The target is the large ribosomal subunit protein uL10 from Acidobacteriota, or possibly one domain of it.

Target sequence: MFKKEKIEFVNQLKQDLEDAVCLYLFEFSGVTVNEDNALRMKIKETGATYRVIKNRLLKKATEGTRFEEATKNLVRNTVVAYTKEDPVSLAKVLSEFAKEKETFFFKGGVLEETVLTPEMFEEVATLPSKEELVAKLMYLLNYPLQGLVTALQGIYRNLPVVLNQIAKQKEEN

Starting minibinder sequence: DDDDDDDEAELERLLEFAEAQLRAARQSSDGDDALRAEIASLIRDIRKWLNFLERLRRRRRREEEDEDDE

This is the structural model for those sequences.
Amino acid sequence: MFKKEKIEFVNQLKQDLEDAVCLYLFEFSGVTVNEDNALRMKIKETGATYRVIKNRLLKKATEGTRFEEATKNLVRNTVVAYTKEDPVSLAKVLSEFAKEKETFFFKGGVLEETVLTPEMFEEVATLPSKEELVAKLMYLLNYPLQGLVTALQGIYRNLPVVLNQIAKQKEEN
Amino acid sequence: DDDDDDDEAELERLLEFAEAQLRAARQSSDGDDALRAEIASLIRDIRKWLNFLERLRRRRRREEEDEDDE
């Protein structure tokens, strides 16, 4: 690769990573073409980007950034996954694949401004998404709870308008 | 701009709401075990998020302290 092409690649990667809320780094070996294609599709569905990047170029692109410590000592083949949207959904996809393929494992990562350990990454992968929390809340609102109306009336200004409308409806019935 | 702060404040409000619902469900003589389990699951999920956010905050604080000591 020519020096100019490396510089352009590094600059483009720096620009991509500037907006990223997370960066996850995985060992990539023993993965079939079919498995890789399936993984890429799932990652794309989360709105994330998935790239195979040489460790030297990745280290260069992350120098002086919050990502530097995570990329400093990488060895062997590394895949990079990052997003500016939902770090939890991305972590869930990667964690699920890593459970099925032991040669695909976490090597490092950053969430927001914090370098992740493998334990912290797995914790992120077990966090509920916003959609999951909203779904559980909606399930709760559909139950006939005797205390629901009283609780909403007592802390009324701290709750969404939708909850207030439901409480009002149940009192009339 | 302030999405992370908004999310944490919303999680705290949701936790207070969910805890109130669990207390109410436990006081019902005809309580629904499935309902109590769902509320407890929601509380657990919210606490996971809040605990994780606190771990991130503590880790960032240590990094800043190390830099300031030099």
């Amino acid at each position: 690769m020519f020096k100019k092409e490396k510089i352009e690649f590094v600059n483009q990667l720096k620009q991509d990573l500037e907006d990223a809320v997370c960066l996850y780094l995985f060992e990539f070996s023993g993965v079939t073409v079919n498995e890789d294609n399936a993984l890429r599709m799932k990652i794309k569905e989360t709105g994330a980007t998935y790239r195979v990047i040489k460790n030297r170029l990745l280290k260069k692109a992350t120098e002086g950034t919050r990502f530097e410590e995570a990329t400093k000592n990488l060895v062997r083949n590394t895949v990079v996954a990052y997003t500016k949207e939902d770090p939890v959904s991305l972590a869930k996809v990667l964690s699920e694949f890593a459970k099925e393929k032991e040669t695909f494992f976490f090597k490092g990562g950053v969430l927001e401004e914090t370098v992740l350990t493998p334990e912290m990454f797995e914790e992120v992968a077990t966090l509920p998404s916003k959609e999951e929390l909203v779904a559980k809340l909606m399930y709760l609102l559909n139950y006939p709870l005797q205390g629901l109306v009283t609780a909403l009336q007592g802390i009324y200004r701290n709750l969404p308008v939708v909850l207030n409308q439901i409480a009002k409806q149940k009192e009339e019935n | 701009d302030d999405d992370d702060d908004d999310d944490e404040a919303e999680l705290e409000r949701l936790l207070e709401f969910a805890e109130a619902q669990l207390r109410a469900a436990r006081q019902s003589s005809d309580g629904d075990d499935a309902l109590r389990a769902e509320i407890a699951s929601l509380i657990r999920d919210i606490r996971k998020w809040l605990n994780f956010l606190e771990r991130l905050r503590r880790r960032r604080r240590r990094e800043e302290e190390d830099e300031d000591d030099e």

None of these binders was made or assayed, so all structures and effects on binding are predictions.

## Step 1: E38M

E38M, in the binder's second helix, leaves predicted binding about the same. Glutamate lies against the target's Tyr139, and methionine keeps that contact while also reaching target Lys136. Nearby, binder Asp45 picks up target Leu133. The extra packing brings no evident benefit, and the parent sequence stays as it is.

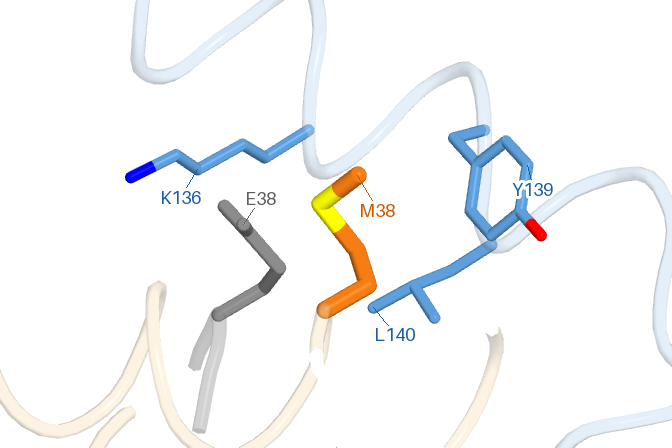
E38M, with the old side chain in gray, the new one in orange, and target Lys136, Tyr139 and Leu140 in blue. Each close-up shows one of several predicted models, with close polar atoms joined by dashes; some don't hold up in repeat predictions, and the text doesn't count them.

## Step 2: I39V and W49V

Together, I39V and W49V in helix 2 give a predicted loss and are dropped. In the parent sequence, Ile39 meets target Leu140, while Trp49 covers target Val88, Leu127 and Pro128 and hydrogen-bonds to the proline's backbone. The mutant cannot be placed reliably on the target. Valine is probably too small to stand in for an indole ring, although either mutation could be responsible.

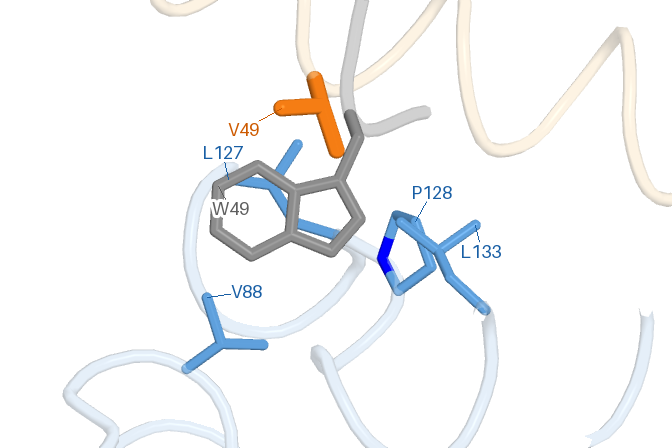
W49V beside target Val88, Leu127, Pro128 and Leu133.

## Step 3: D7R, L35Y and D45E

The design with D7R in helix 1 and L35Y and D45E in helix 2 outperforms in silico and becomes the parent sequence. Binder Asp7 had no stable partner, whereas arginine forms a salt bridge with target Glu112. Tyrosine at 35 keeps leucine's contact with target Tyr143 and exchanges Leu145 for Leu140. Glutamate at 45 stays on target Pro128 but gives up aspartate's salt bridge to Lys136.

The binder also shifts, bringing its Asp32 onto target Tyr143 and its Lys48 onto target Thr126 and Leu127. With so much moving, no single mutation can take the credit.

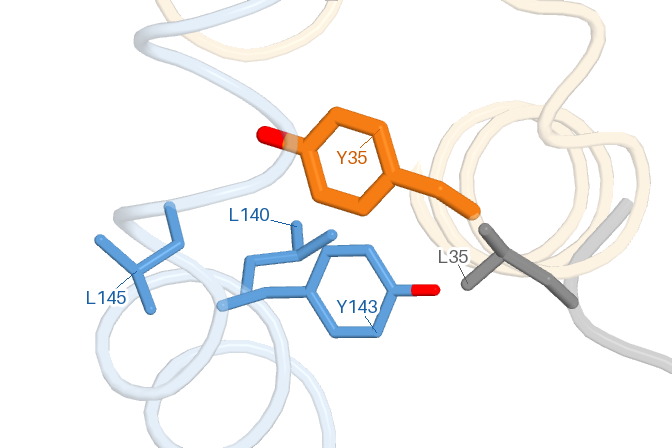
L35Y with target Leu140, Tyr143 and Leu145.

## Step 4: K48E

K48E, a charge reversal in helix 2, is predicted to be harmful and is not kept. The binder's lysine donates a hydrogen bond to the backbone of target Thr126 and rests against Leu127. With glutamate, no dependable binding mode emerges. A plausible reading is that a carboxylate is unwelcome next to a backbone carbonyl.

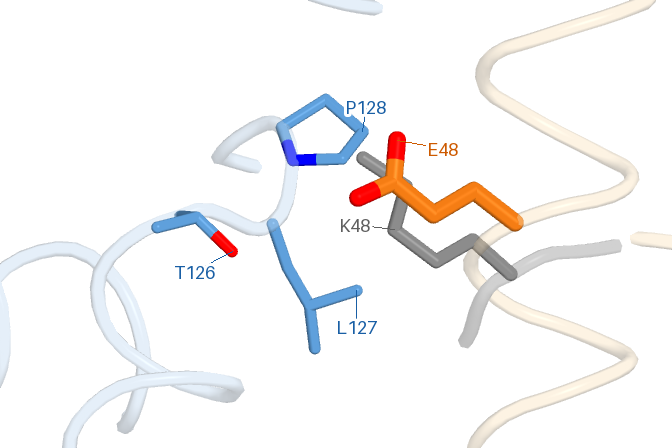
K48E near target Thr126, Leu127 and Pro128.

## Step 5: R60V

Predicted binding is weaker with R60V, so the binder retains Arg60. Late in helix 2, this arginine leans on target Glu113, and the valine variant has no well-defined position on the target. A long, positive side chain may suit this acidic loop, and valine is also a poorer helix former.

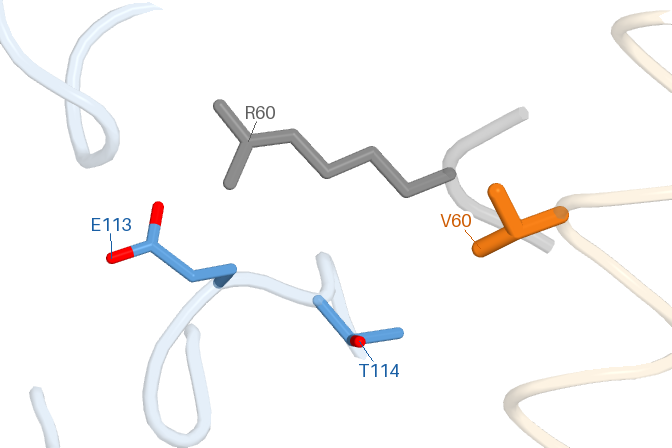
R60V next to target Glu113 and Thr114.

## Step 6: Q21L

Q21L in helix 1 brings a predicted gain and is carried forward. Glutamine made no lasting contact, and leucine only grazes target Leu140, but the binder settles differently. Its Tyr35 now hydrogen-bonds to the backbone of target Leu140, its Asp4 meets target Glu112, and its Glu38 leaves target Tyr139. The benefit may come from this reseating, along with a nonpolar side chain facing a nonpolar surface.

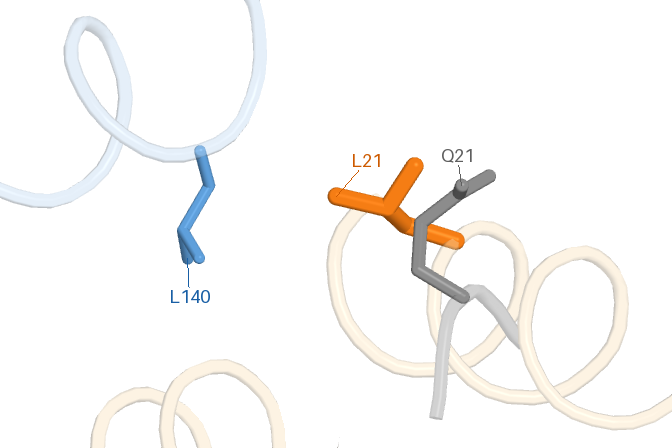
Q21L and target Leu140.

## Step 7: R7Q

The predicted effect of R7Q is positive, and it joins the parent sequence. Glutamine preserves arginine's hydrogen bond to the backbone of target Glu85, while losing the Glu112 salt bridge and, in this model, the Pro87 contact.

Elsewhere, binder Leu14 and Leu42 gain target Val134 and Leu133, respectively, and binder Glu45 pairs with target Lys136. Binder Asp4 also moves away from the like charge of target Glu112. Releasing the arginine perhaps lets both helices sit more comfortably.

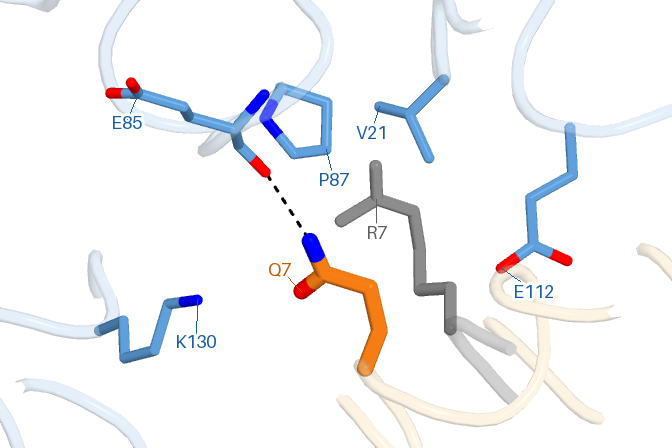
R7Q among target Val21, Glu85, Pro87, Glu112 and Lys130.

## Step 8: A25M

A25M in helix 1 underperforms in silico and is set aside. Alanine just brushes target Leu148. Methionine reaches target Gly147, and binder Ala24 gains target Ala151, but binder Leu14 and Leu21 lose target Val134 and Leu141. The added bulk may lever the helix away from more useful hydrophobic contacts.

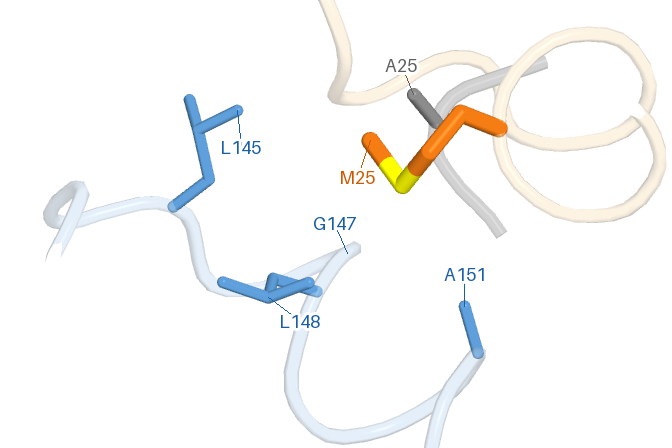
A25M with target Leu145, Gly147, Leu148 and Ala151.

## Step 9: E16K, F17L and A20I

Combining E16K, F17L and A20I in helix 1 is predicted to be harmless, with no gain to carry forward. Binder position 16 has no regular partner with either charge. Leucine at 17 firms up phenylalanine's faint contact with target Leu137, while isoleucine at 20 loses alanine's contact with target Ile155. Binder Leu21 gains target Leu140, but binder Glu45 loses its salt bridge, so the changes may simply cancel.

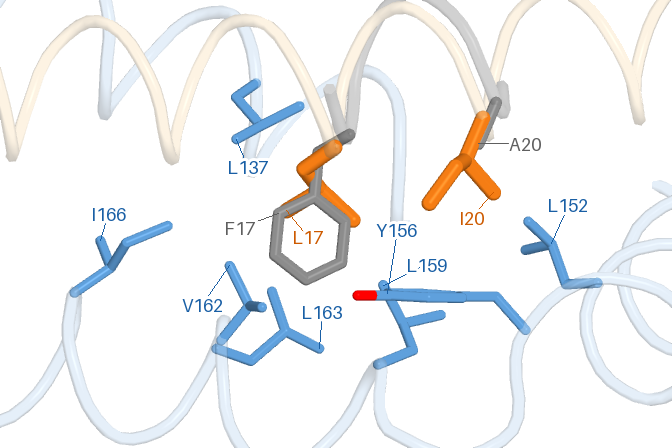
F17L and A20I, with target residues including Leu137, Leu152, Tyr156 and Leu159.

## Step 10: E16D and Y35N

E16D with Y35N produces a large predicted loss, and both are discarded. Binder position 16 again stays out of the interface. Binder Tyr35 had nestled against target Leu140, Tyr143 and Leu145 and hydrogen-bonded to the Leu140 backbone, and asparagine holds none of this. The binder's Leu14 and Leu21 lose contacts too. Removing the aromatic ring is the likelier cause, although aspartate could also destabilize helix 1.

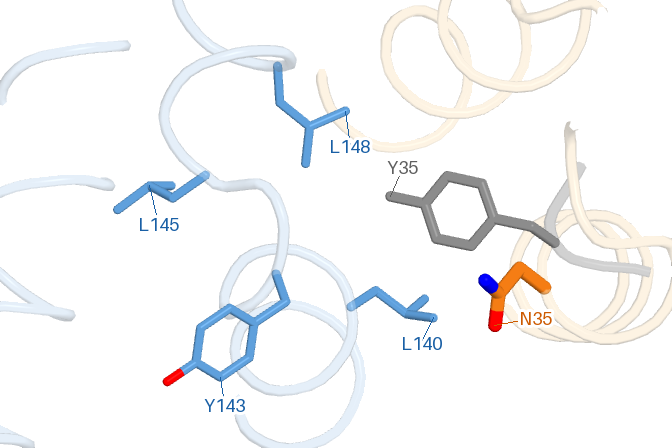
Y35N beside target Leu140, Tyr143, Leu145 and Leu148.

## Step 11: Q7R and S29P

With Q7R and S29P, predicted binding is weaker, and the parent sequence stands. The returning arginine only skims target Glu85, Pro87 and Glu112, without glutamine's backbone hydrogen bond. Helix 1 also loses the salt bridge from its Glu10 to target Lys130, and its packing against target Val134 and Leu141. That agrees with step 7, but proline in the binder's loop could contribute, even though neither it nor serine engages the target.

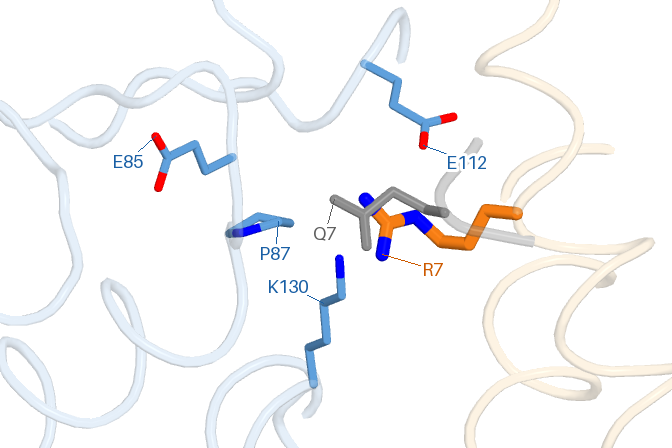
Q7R near target Glu85, Pro87, Glu112 and Lys130.

## Step 12: D4G, I39L and L56N

The predicted effect of D4G, I39L and L56N is strongly negative, and none is retained. Glycine at 4 hardly reaches target Glu112, and leucine at 39 meets target Leu140 as isoleucine did. Binder Leu56 had contacted target Leu111 and Thr114, with a backbone hydrogen bond to the latter. Asparagine keeps only the Thr114 packing, and binder Arg59 loses that threonine.

New contacts from binder Glu38 to target Lys136 and Leu140 do not compensate. A polar amide in the nonpolar site of Leu56 is the main suspect, though it is not tested alone.

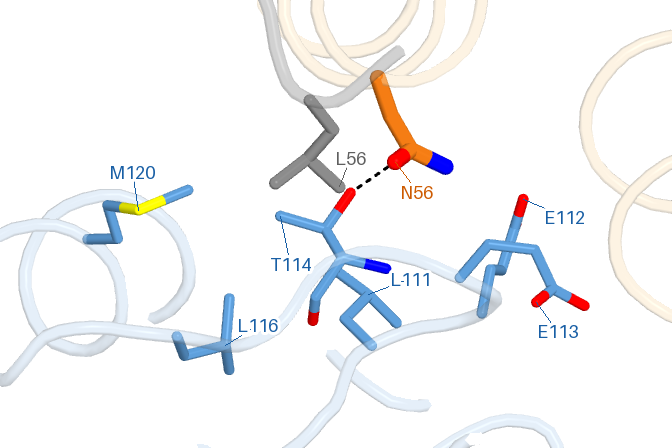
L56N with target Leu111, Glu112, Glu113, Thr114, Leu116 and Met120.

## Step 13: E38M

On the current parent sequence, E38M is again neutral in silico and is not adopted. Glutamate has only glancing contact with target Tyr139 and Leu140, whereas methionine lies against both and adds Tyr143. The contacts alone do not explain why this closer fit earns nothing.

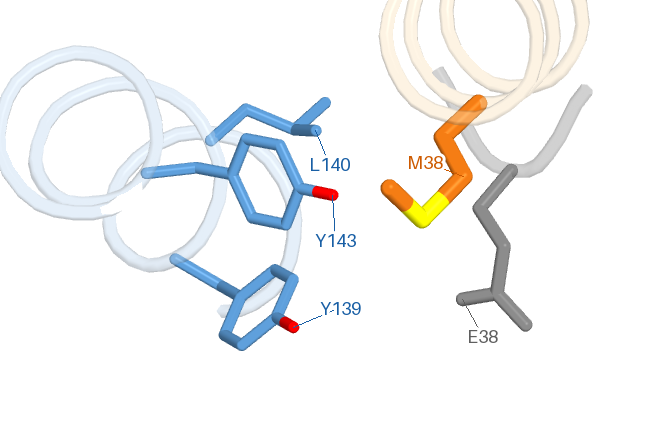
E38M alongside target Tyr139, Leu140 and Tyr143.

## Step 14: R59I

R59I, late in helix 2, makes no appreciable difference to predicted binding, and arginine stays. Both side chains rest on target Thr114 and Met120, which suggests that arginine's aliphatic stem matters more here than its charge. Binder Lys48 loses its hydrogen bond to target Thr126 at no apparent cost.

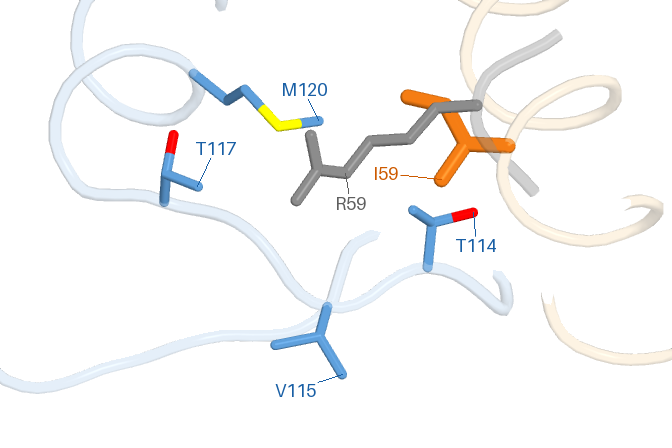
R59I with target Thr114, Val115, Thr117 and Met120.

## Step 15: R13H and E45N

R13H plus E45N performs about as well in silico as the parent sequence, which is unchanged. Neither residue at binder position 13 engages the target. Asparagine at 45 keeps target Pro128 but loses the salt bridge to target Lys136, which pairs with binder Glu38 instead, possibly making up the difference. Binder Asp30 gains a hydrogen bond to the backbone of target Gly147, while binder Lys48 loses its bond to target Thr126.

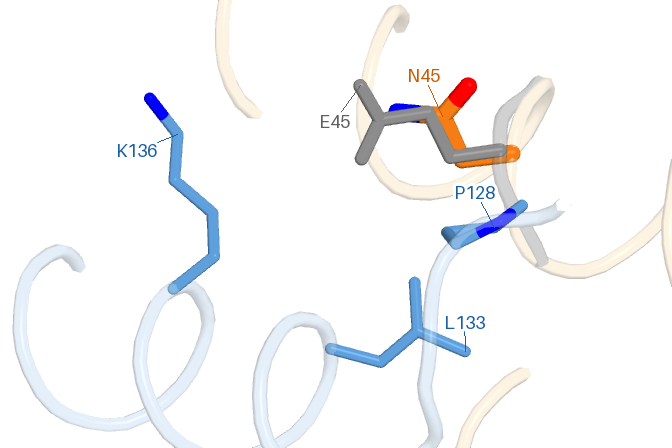
E45N near target Pro128, Leu133 and Lys136.

## Step 16: E38M and W49Y

Pairing E38M with W49Y is predicted to be helpful, and both enter the parent sequence. Methionine replaces glutamate's marginal contacts with packing against target Leu140 and Tyr143. Tyrosine retains tryptophan's contacts with target Val88 and Leu127 but not Pro128. Binder Phe52 loses target Leu111, and binder Lys48 loses its hydrogen bond.

Since E38M alone was neutral on the same parent sequence, the gain points to W49Y or to the combination. A smaller ring may fit more easily, but the contacts do not show why.

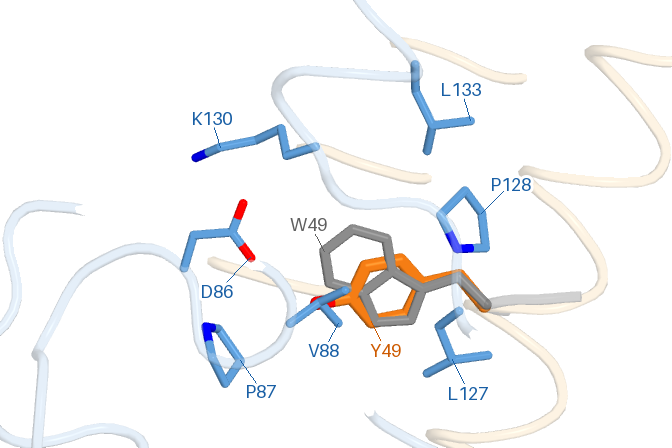
W49Y among target residues including Val88, Leu127, Pro128 and Leu133.

## Step 17: E45L

E45L leads to a predicted loss and is rejected. Like glutamate, leucine touches target Pro128 and Lys136, but it cannot form the salt bridge. Binder Tyr49 and Phe52 gain contacts, while binder Leu14 loses target Val134 and binder Leu42 loses target Lys136. Asparagine was tolerated in step 15, so the preference may be for a polar neighbor to the lysine, with or without a charge.

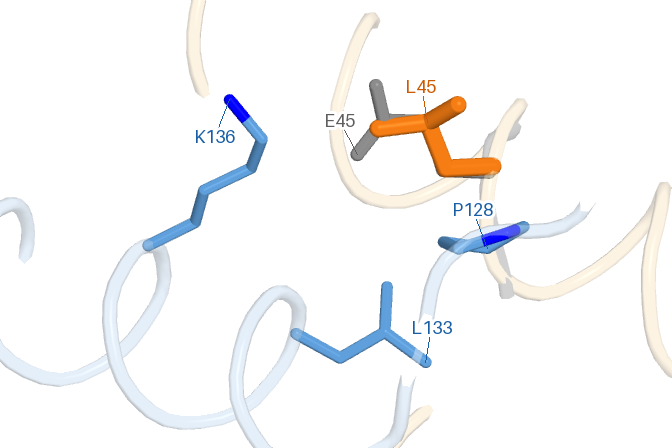
E45L beside target Pro128, Leu133 and Lys136.

## Step 18: S29P, K48A and R59I

S29P, K48A and R59I together leave predicted binding essentially level and are not taken up. Proline in the binder's loop stays clear of the target, and isoleucine again covers target Thr114 and Met120. Alanine at 48 keeps only a trace of lysine's contact with target Leu127. Lysine thus looks dispensable, suggesting that the trouble in step 4 came from introducing glutamate.

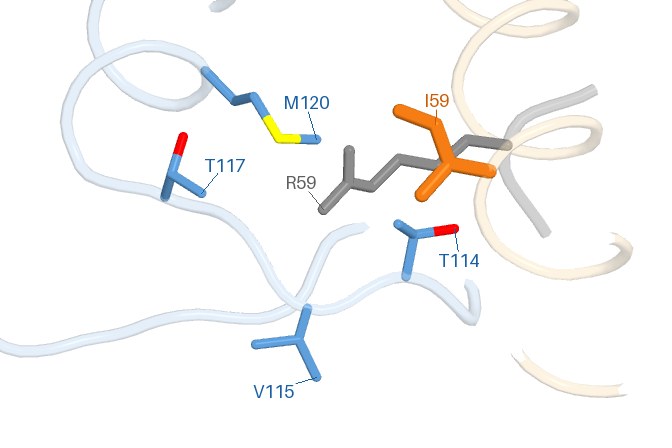
R59I alongside target Thr114, Val115, Thr117 and Met120.

## The resulting design

The best design comes from step 16 and far outperforms the start in silico. It carries D7Q, Q21L, L35Y, E38M, D45E and W49Y, and its interface is predicted with confidence.

Final sequence: DDDDDDQEAELERLLEFAEALLRAARQSSDGDDAYRAMIASLIREIRKYLNFLERLRRRRRREEEDEDDE

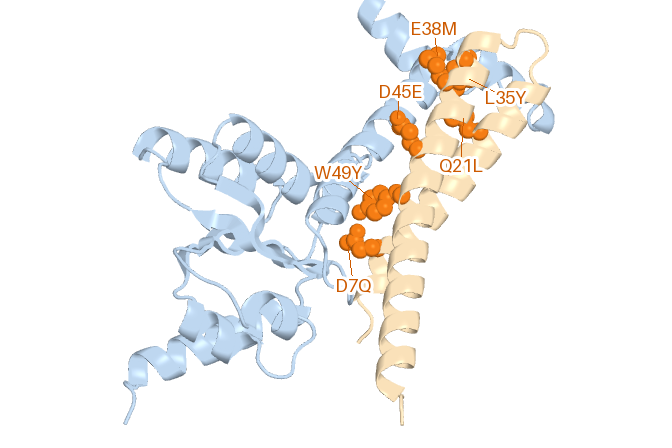
The whole final complex, with the target in pale blue, the binder in pale orange, and side chains that differ from the start as orange spheres.

## What this target wants

The predictions favor a hydrophobic face on binder helix 2, with aromatic residues at 35, against target Leu140 and Tyr143, and at 49, against target Val88 and Leu127. Tyrosine serves at both. Between them, binder Met38, Ile39, Leu42 and Ile46 line the target helix that includes Leu133 and Leu140. Farther along, binder Phe52 covers target Val124 and Leu127, and binder Leu56 meets target Leu111 and Thr114. On helix 1, nonpolar Leu14, Phe17 and Leu21 face target Val134, Leu137 and Leu141.

Around this core, the models prefer glutamine at binder position 7, a polar residue at 45 and arginine over valine at 60. Binder Glu10 and Arg55 pair with target Lys130 and Glu123, though neither was varied. Binder position 59 accepts isoleucine, and 48 appears to accept alanine.

The predictions argue against methionine's bulk at 25, glutamate at 48 and leucine at 45. On evidence from combined mutations only, they also disfavor small polar residues at 35 and 56, and valines at 39 and 49.